The chemical problem on this phage head completion protein from Streptomycetaceae is a mixed surface. Aromatic and aliphatic side chains sit among acidic and basic ones, across both strands and loops, so a binder has to cover nonpolar groups without stranding the charges beside them. The binder here is a nanobody, with both chains numbered sequentially rather than by an antibody scheme. All the structures and outcomes below are computed predictions, and none comes from an experiment.

The target sequence: MPRHFTDFVEVYRAEIVADAYTKKRDWDDAVKVWAGSASVQPASTTEADSQERETTDIHITVFLPPTANVDSTDRLVVDGITYEVRSEPRIWRQGSLAHIYLRARRVRR

The starting nanobody: QLQLVESGGGLVQAGGSMRLSCAASRNIDKYLMGWHRQAPGKQRELVAKILTTFIEYADSVKGRFTISRDNTKNTVYLQMNSLKVEDTAVYYCAALHVPSGKEYWGQGTQVTVSS

A model of the two together, with the target as the first chain:
Amino acid sequence: MPRHFTDFVEVYRAEIVADAYTKKRDWDDAVKVWAGSASVQPASTTEADSQERETTDIHITVFLPPTANVDSTDRLVVDGITYEVRSEPRIWRQGSLAHIYLRARRVRR
Amino acid sequence: QLQLVESGGGLVQAGGSMRLSCAASRNIDKYLMGWHRQAPGKQRELVAKILTTFIEYADSVKGRFTISRDNTKNTVYLQMNSLKVEDTAVYYCAALHVPSGKEYWGQGTQVTVSS
């Protein structure tokens, strides 16, 4: 089956804000570092997904163009849903095609 | 903080049209903007939401309502056509800051549809 980039993905990056006691990312001032067409797939496609919906609902697999600007600390937004990158982005190859491949988990409230 | 102010509500006859506006106190580029409504005695429900080109509508309003945004004015609109009595509610503008997950709400504007 040919891959199609039918999804739209935005990539946000936040800087670390630190003081004497804490170090955390400042998502309030995060910047959009990339946006474009991508392939977003659920982590699971079985009927058992409804019984394990929490696991299925919180993970996605994403393929991006090789020129996309993404790193392992970024957040992705797909259809208004925010995910955090959970793997190092890697080049995935299939024949003459190359893509960035990553896994992401839905950000919980 | 983000402040949201709705306007444009009022009384309209069934079959009529009305346009709601939601003015934001700052740039809305990173926000999932939406309209919700609450009829008396009912739970608040999503009507429409928009982020960049992603748009979603409640089934009960598809084909009749249109959400749009003007980022130069930090404003989101809800065009309501073919209004029905069951559309009577307080309509609230909502904003979700997508990178952080923080939510903001307006005070609401009354829409009353008379037969």
């Amino acid at each position: 089956m040919p891959r199609h980039f039918t999804d739209f993905v935005e990539v946000y990056r936040a800087e670390i804000v630190a003081d004497a006691y804490t170090k955390k990312r400042d998502w309030d001032d995060a910047v959009k570092v990339w946006a474009g067409s991508a392939s977003v797939q659920p982590a699971s496609t079985t009927e058992a997904d409804s019984q394990e919906r929490e696991t299925t609902d919180i993970h996605i697999t994403v393929f991006l163009p090789p020129t996309a600007n993404v790193d392992s600390t970024d957040r992705l937004v797909v259809d208004g849903i925010t995910y955090e990158v959970r793997s190092e982005p890697r080049i995935w190859r299939q024949g003459s095609l190359a893509h960035i491949y990553l896994r992401a988990r839905r950000v919980r409230r | 903080q983000l402040q949201l102010v709705e306007s444009g509500g009022g009384l309209v006859q069934a079959g009529g049209s009305m346009r709601l506006s939601c003015a934001a106190s700052r740039n809305i580029d990173k926000y999932l903007m939406g309209w919700h409504r609450q009829a008396p005695g009912k739970q608040r429900e999503l009507v429409a939401k928009i982020l960049t080109t992603f748009i979603e509508y409640a089934d009960s309003v598809k084909g009749r309502f249109t959400i749009s945004r003007d980022n130069t004015k930090n404003t989101v609109y809800l065009q309501m056509n073919s209004l029905k009595v069951e559309d009577t509610a307080v309509y609230y503008c909502a904003a979700l800051h997508v990178p952080s997950g923080k939510e903001y709400w307006g005070q609401g504007t009354q829409v009353t549809v008379s037969s």

In the starting model, CDR3 supplies most of the interface. Its His97 and Lys102 meet target Asp28, Val98 lies against target Tyr12 and Val77, Pro99 against target Tyr12 and Ala30, and Ser100 against target Trp27. From CDR1, Lys30 reaches target Tyr12 and Ala30 while Leu32 touches target Gly80, and from CDR2, Phe54 rests on target Asp79. Each round makes one change to the baseline, meaning the best design so far.

Round 1 is P99W, and following this change, predicted binding is reduced. Besides fitting against target Tyr12 and Ala30, the CDR3 proline hydrogen bonds through its backbone to target Arg75. With tryptophan there, the nanobody cannot be placed reliably, so there are no new contacts to inspect. A reasonable inference is that the indole needs more room than this spot offers. Pro99 stays.

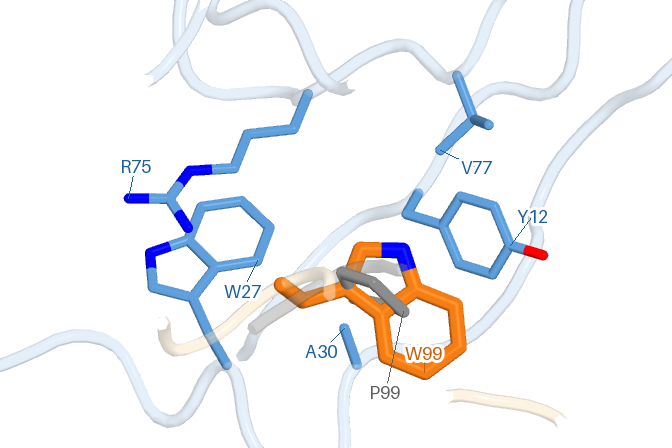
P99W beside target Tyr12, Trp27, Ala30, Arg75 and Val77, with the old side chain gray, the new one orange and target residues blue, as in all close-ups. Dashes in these pictures mark polar contacts in a single prediction; the text goes by what most predictions agree on, which may be fewer bonds.

Round 2, L51I, sums up as a predicted setback. Leu51 in CDR2 only grazes target Glu10, Val77 and Gly80, and the isoleucine version yields no trustworthy complex. Moving the branch closer to the backbone may disturb the local fit, but such light contacts do not really explain the loss. The change is dropped.

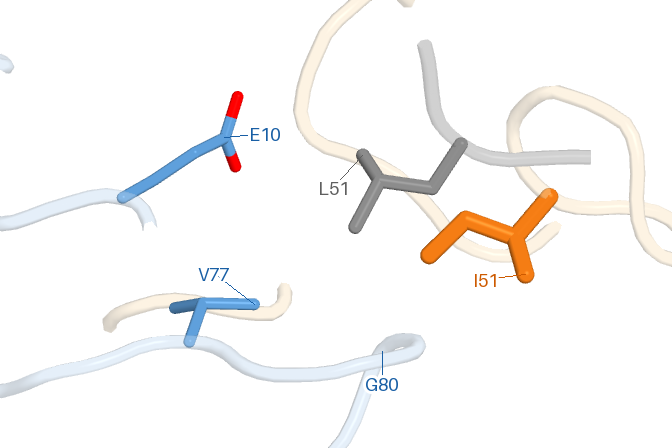
L51I with target Glu10, Val77 and Gly80.

Round 3, F54Y, comes out about level with the baseline in predicted binding. Either ring at this CDR2 position leans on Asp79 in a target loop. The added hydroxyl picks up no modelled hydrogen bond, which suggests that the shared ring does the work. The baseline keeps phenylalanine.

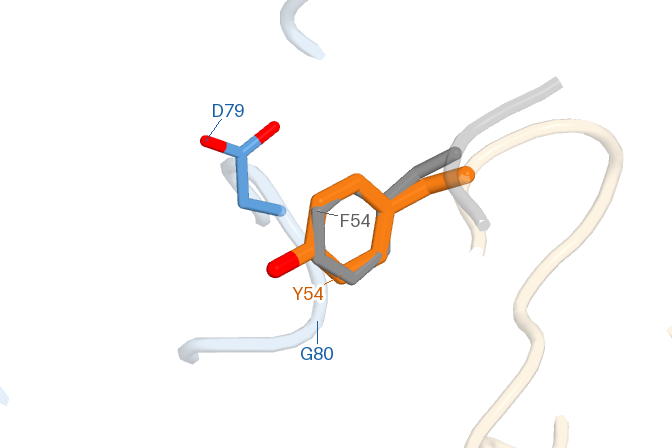
F54Y next to target Asp79 and Gly80.

Round 4 is K102R, which in silico should lower affinity for the target. Lys102 in CDR3 lies along target Asp28 and forms a salt bridge with it, whereas the arginine variant has no dependable bound arrangement. The positive charge is preserved, so charge alone seems insufficient. Perhaps the longer side chain and broad guanidinium cannot reproduce lysine's geometry. Lysine is retained.

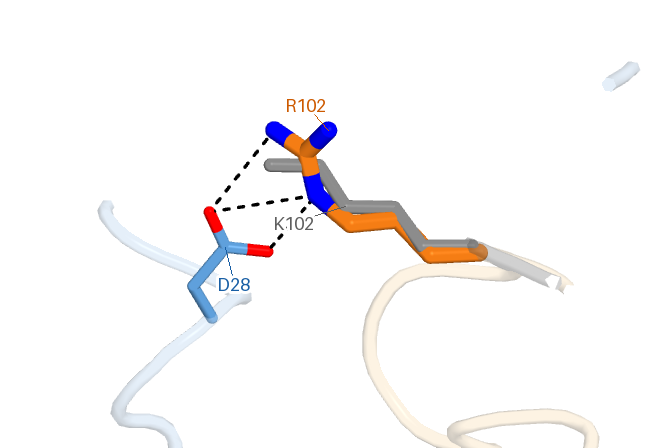
K102R and target Asp28.

Round 5 applies H97R to the baseline and is predicted to disfavor binding. His97 in CDR3 sits against target Asp28, and once it becomes arginine, the nanobody's position is uncertain. A cation near an aspartate looks attractive on paper, but a compact ring may fit here in a way that a long, flexible chain does not. His97 remains.

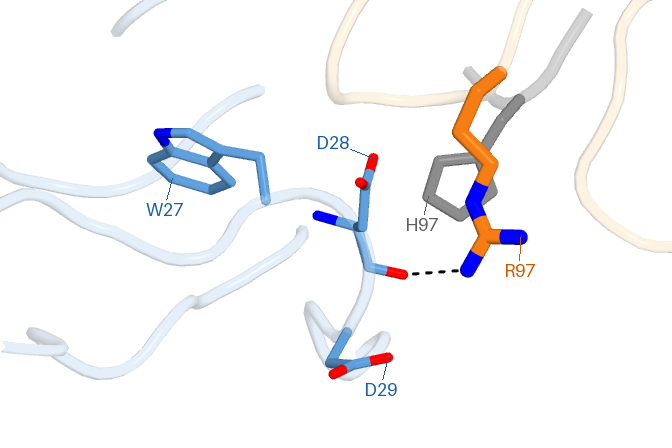
H97R near target Trp27, Asp28 and Asp29.

Round 6 introduces P99A, which is expected to leave binding essentially intact. Alanine keeps the contact with target Tyr12 and the backbone hydrogen bond to target Arg75, but gives up target Ala30. Meanwhile, binder His97 gains a hydrogen bond to the backbone of target Asp28, and binder Ser100 also bonds to that aspartate. The proline ring therefore looks dispensable when its replacement is small, possibly because the new bonds offset the lost contact. With no clear gain, proline stays.

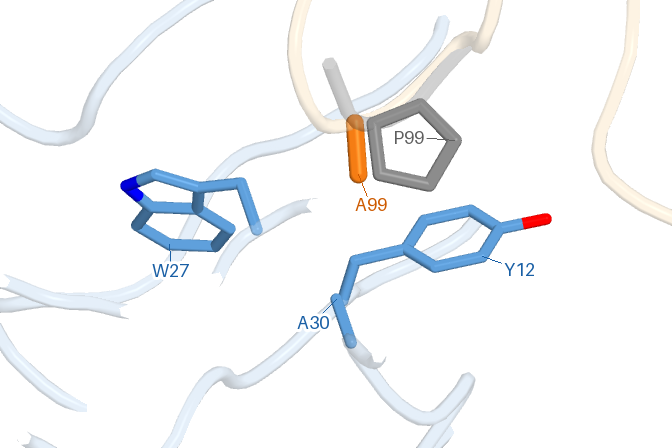
P99A among target Tyr12, Trp27 and Ala30.

Round 7 is F54A, after which modelled binding is weaker. Alanine removes the CDR2 ring that covers target Asp79, and no convincing complex emerges. Since tyrosine is tolerated, the likely requirement is enough side chain surface to reach that loop, which a methyl group cannot supply. The baseline is unchanged.

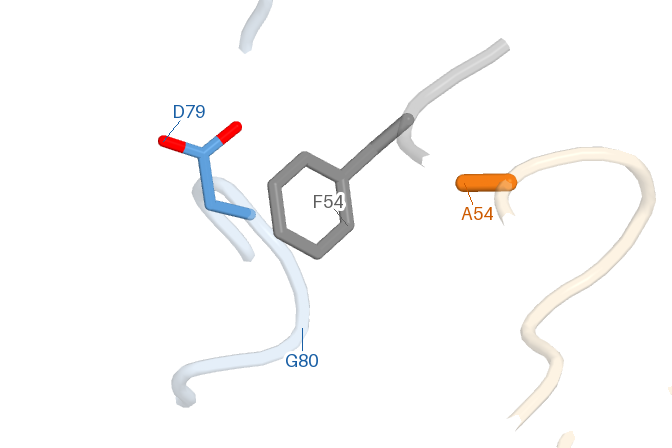
F54A with target Asp79 and Gly80.

Round 8, K102D, amounts to a setback in predicted binding. The lysine that pairs with target Asp28 becomes a shorter, negative residue, and the variant cannot be positioned with confidence. Losing the salt bridge and bringing like charges together is a plausible cause. Taken with the arginine result, this suggests that both charge and shape matter, and Lys102 is kept.

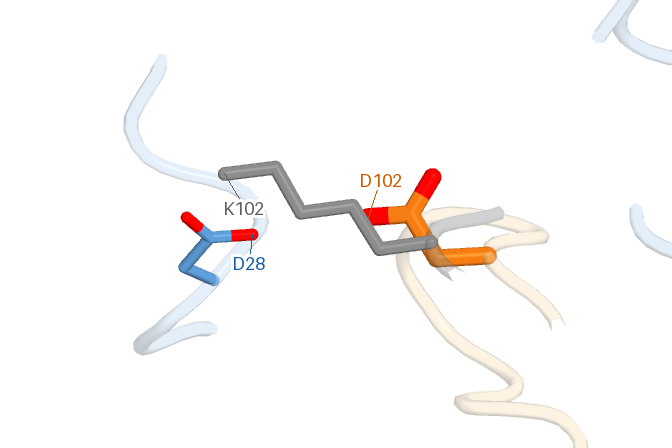
K102D alongside target Asp28.

Round 9, P99R, registers as a predicted regression from the baseline. Proline's contacts with target Tyr12, Ala30 and Arg75 give way to an unresolved binding mode. Repulsion from target Arg75 could contribute, but uncharged tryptophan also fares poorly here, so bulk is the simpler shared explanation. The change is discarded.

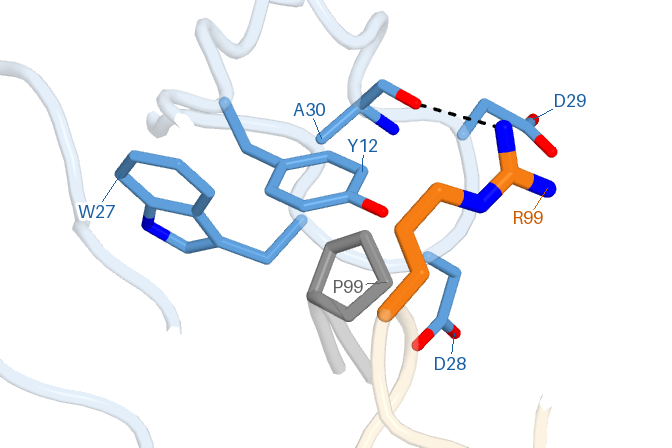
P99R with target Tyr12 and the stretch from Trp27 to Ala30.

Round 10 is P99Q, and by computation it should lower affinity. Again, no reliable structure shows what replaces proline's fit against target Tyr12 and Ala30. Glutamine is neutral and slimmer than tryptophan, yet of the replacements so far only alanine holds level. That strengthens the inference of a tight size limit, and Pro99 carries on.

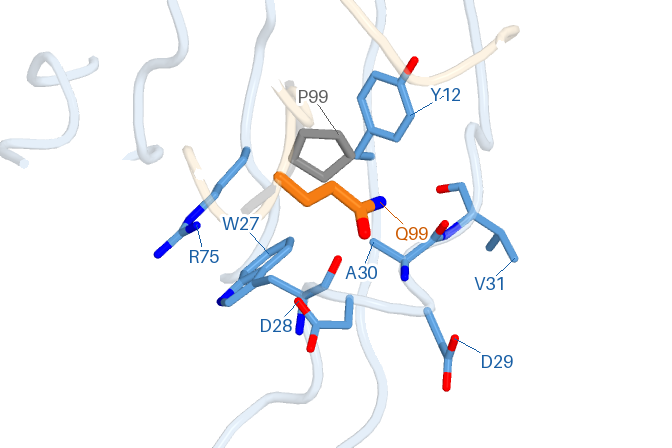
P99Q, laid onto the earlier design's pose, with target Tyr12, Trp27 through Val31, and Arg75.

Round 11 applies G101E to the baseline and strongly favors binding in the prediction. Gly101 in CDR3 merely brushes target Arg109. Glutamate extends across target Thr82, Val107 and Arg108, hydrogen bonds to that threonine, and makes both a salt bridge and a backbone hydrogen bond with Arg108. Elsewhere, binder Thr52 gains a hydrogen bond to target Glu10.

Glycine apparently leaves usable surface near the target's C terminus uncovered. Glutamate brings both a complementary charge and methylene groups that can pack, and this round alone cannot separate their contributions. G101E joins the baseline.

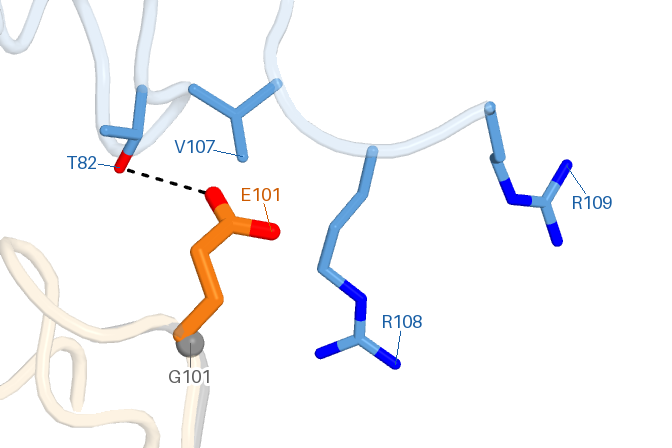
G101E with target Thr82, Val107, Arg108 and Arg109.

Round 12 is S100R, and following it, predicted binding falls sharply. The small CDR3 serine nestles against target Trp27, while the arginine variant finds no credible placement. Arginine can stack on tryptophan in other settings, but here it may crowd the loop or approach the like charge of target Arg75. The baseline keeps Ser100 along with Glu101.

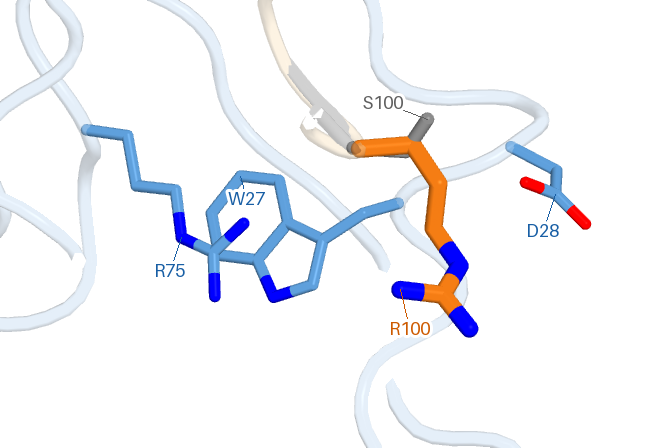
S100R near target Trp27, Asp28 and Arg75.

Round 13, L51Y, adds up to a predicted improvement. Where leucine only skims the surface, tyrosine settles against target Glu10, Val77, Asp79 and Gly80 and hydrogen bonds to Glu10. Binder Val98 also gains contact with target Gly80, while binder Thr52 loses its hydrogen bond to target Glu10.

Tyrosine seems well matched to this mixed patch, offering a ring for the valine and glycine and a hydroxyl for the carboxylate. Neither leucine nor isoleucine has that reach or polar tip. L51Y is carried forward with G101E.

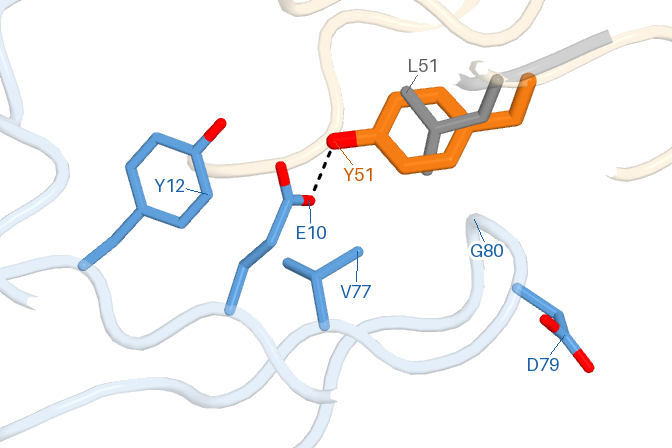
L51Y with target Glu10, Tyr12, Val77, Asp79 and Gly80.

Round 14, E101I, improves on the baseline in predicted binding. The glutamate's salt bridge to target Arg108 and hydrogen bond to target Thr82 disappear. Isoleucine still lies against target Thr82, Val107 and Arg108, and it adds both packing and a backbone hydrogen bond with target Arg109.

Negative charge is evidently not required here, so the earlier gain probably owes much to filling the space. Threonine's methyl, valine and the aliphatic stems of arginines can form a fairly nonpolar surface, and isoleucine can cover it without the cost of stripping water from a carboxylate. The baseline now carries Tyr51 and Ile101.

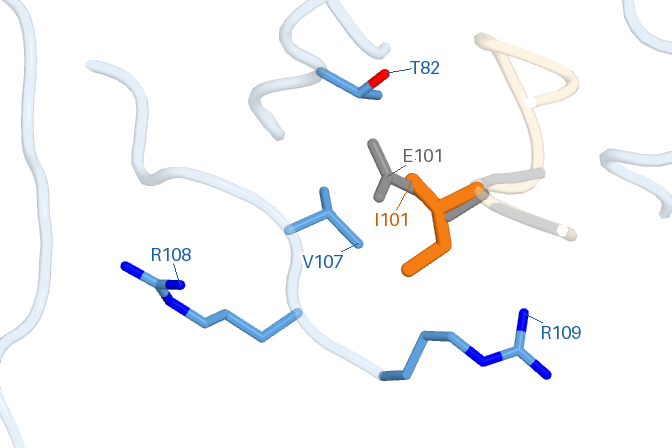
E101I with target Thr82, Val107, Arg108 and Arg109.

Round 15 is P99V, which in silico should weaken binding. Valine keeps target Tyr12 and the backbone hydrogen bond to target Arg75, loses target Ala30, and presses against target Trp27 and Arg75. Binder His97 gains a hydrogen bond to the backbone of target Asp28, and binder Ser100 both touches and bonds to that residue, but binder Val98 loses its contact with target Tyr12.

New contacts, then, do not guarantee a better design. The branched side chain may shift the loop at its neighbor's expense, which would fit the tolerance for alanine and the trouble with larger residues. Proline is kept.

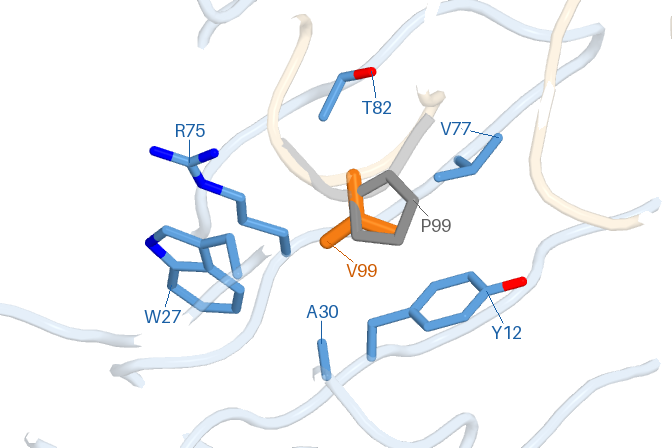
P99V among target Tyr12, Trp27, Ala30, Arg75, Val77 and Thr82.

Round 16 introduces F54H and is predicted to leave binding about where it is. Histidine rests on target Asp79 as phenylalanine does. Binder Tyr51 also picks up Asp79, a contact that comes and goes between models. With phenylalanine, tyrosine and histidine all tolerated and alanine not, a ring seems to matter more than its polarity. Phe54 stays.

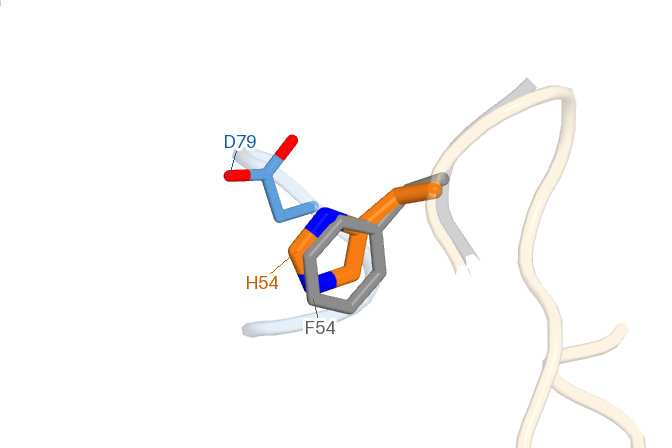
F54H beside target Asp79.

The best design overall carries L51Y and G101I, the latter reached by way of glutamate. It is predicted to bind far better than the start, and its interface is modelled with confidence.

Its sequence: QLQLVESGGGLVQAGGSMRLSCAASRNIDKYLMGWHRQAPGKQRELVAKIYTTFIEYADSVKGRFTISRDNTKNTVYLQMNSLKVEDTAVYYCAALHVPSIKEYWGQGTQVTVSS

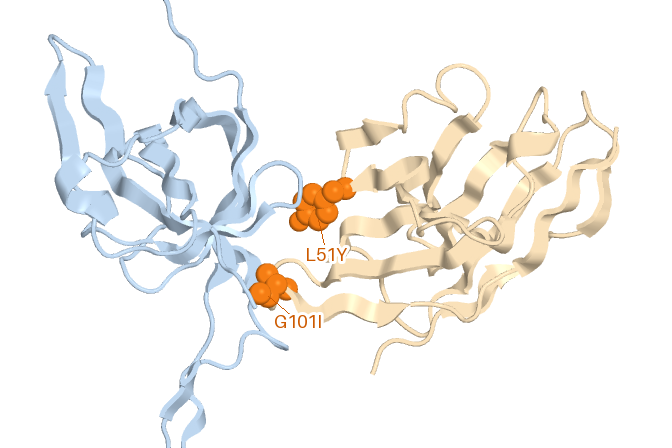
The whole final complex, with the target pale blue, the binder pale orange and the side chains that differ from the start, Tyr51 and Ile101, as orange spheres.

For this target, the predictions favor an interface carried by CDR3 and supported by CDR2. Binder position 101 benefits from a side chain that covers target Thr82 and Val107 through Arg109, with isoleucine preferred over glutamate and both over glycine. Binder position 51 does best with tyrosine, which spans target Val77 and Gly80 and bonds to Glu10. Position 54 wants a ring against target Asp79, and histidine at 97 and lysine at 102 suit target Asp28. Binder Lys30 and Val98 both contact target Tyr12 in the final model, with hydrogen bonds to target Ala30 and Thr82 respectively, though neither is tested by substitution.

The predictions argue against bulky or branched replacements for binder Pro99, where only alanine holds level, and against arginine at binder positions 97, 100 or 102. They also disfavor aspartate at 102, isoleucine at 51 and alanine at 54. The favored pattern keeps the binder compact at 99 and 100, preserves the lysine salt bridge, and adds well-matched surface at 51 and 101, where the starting nanobody hardly reaches the target.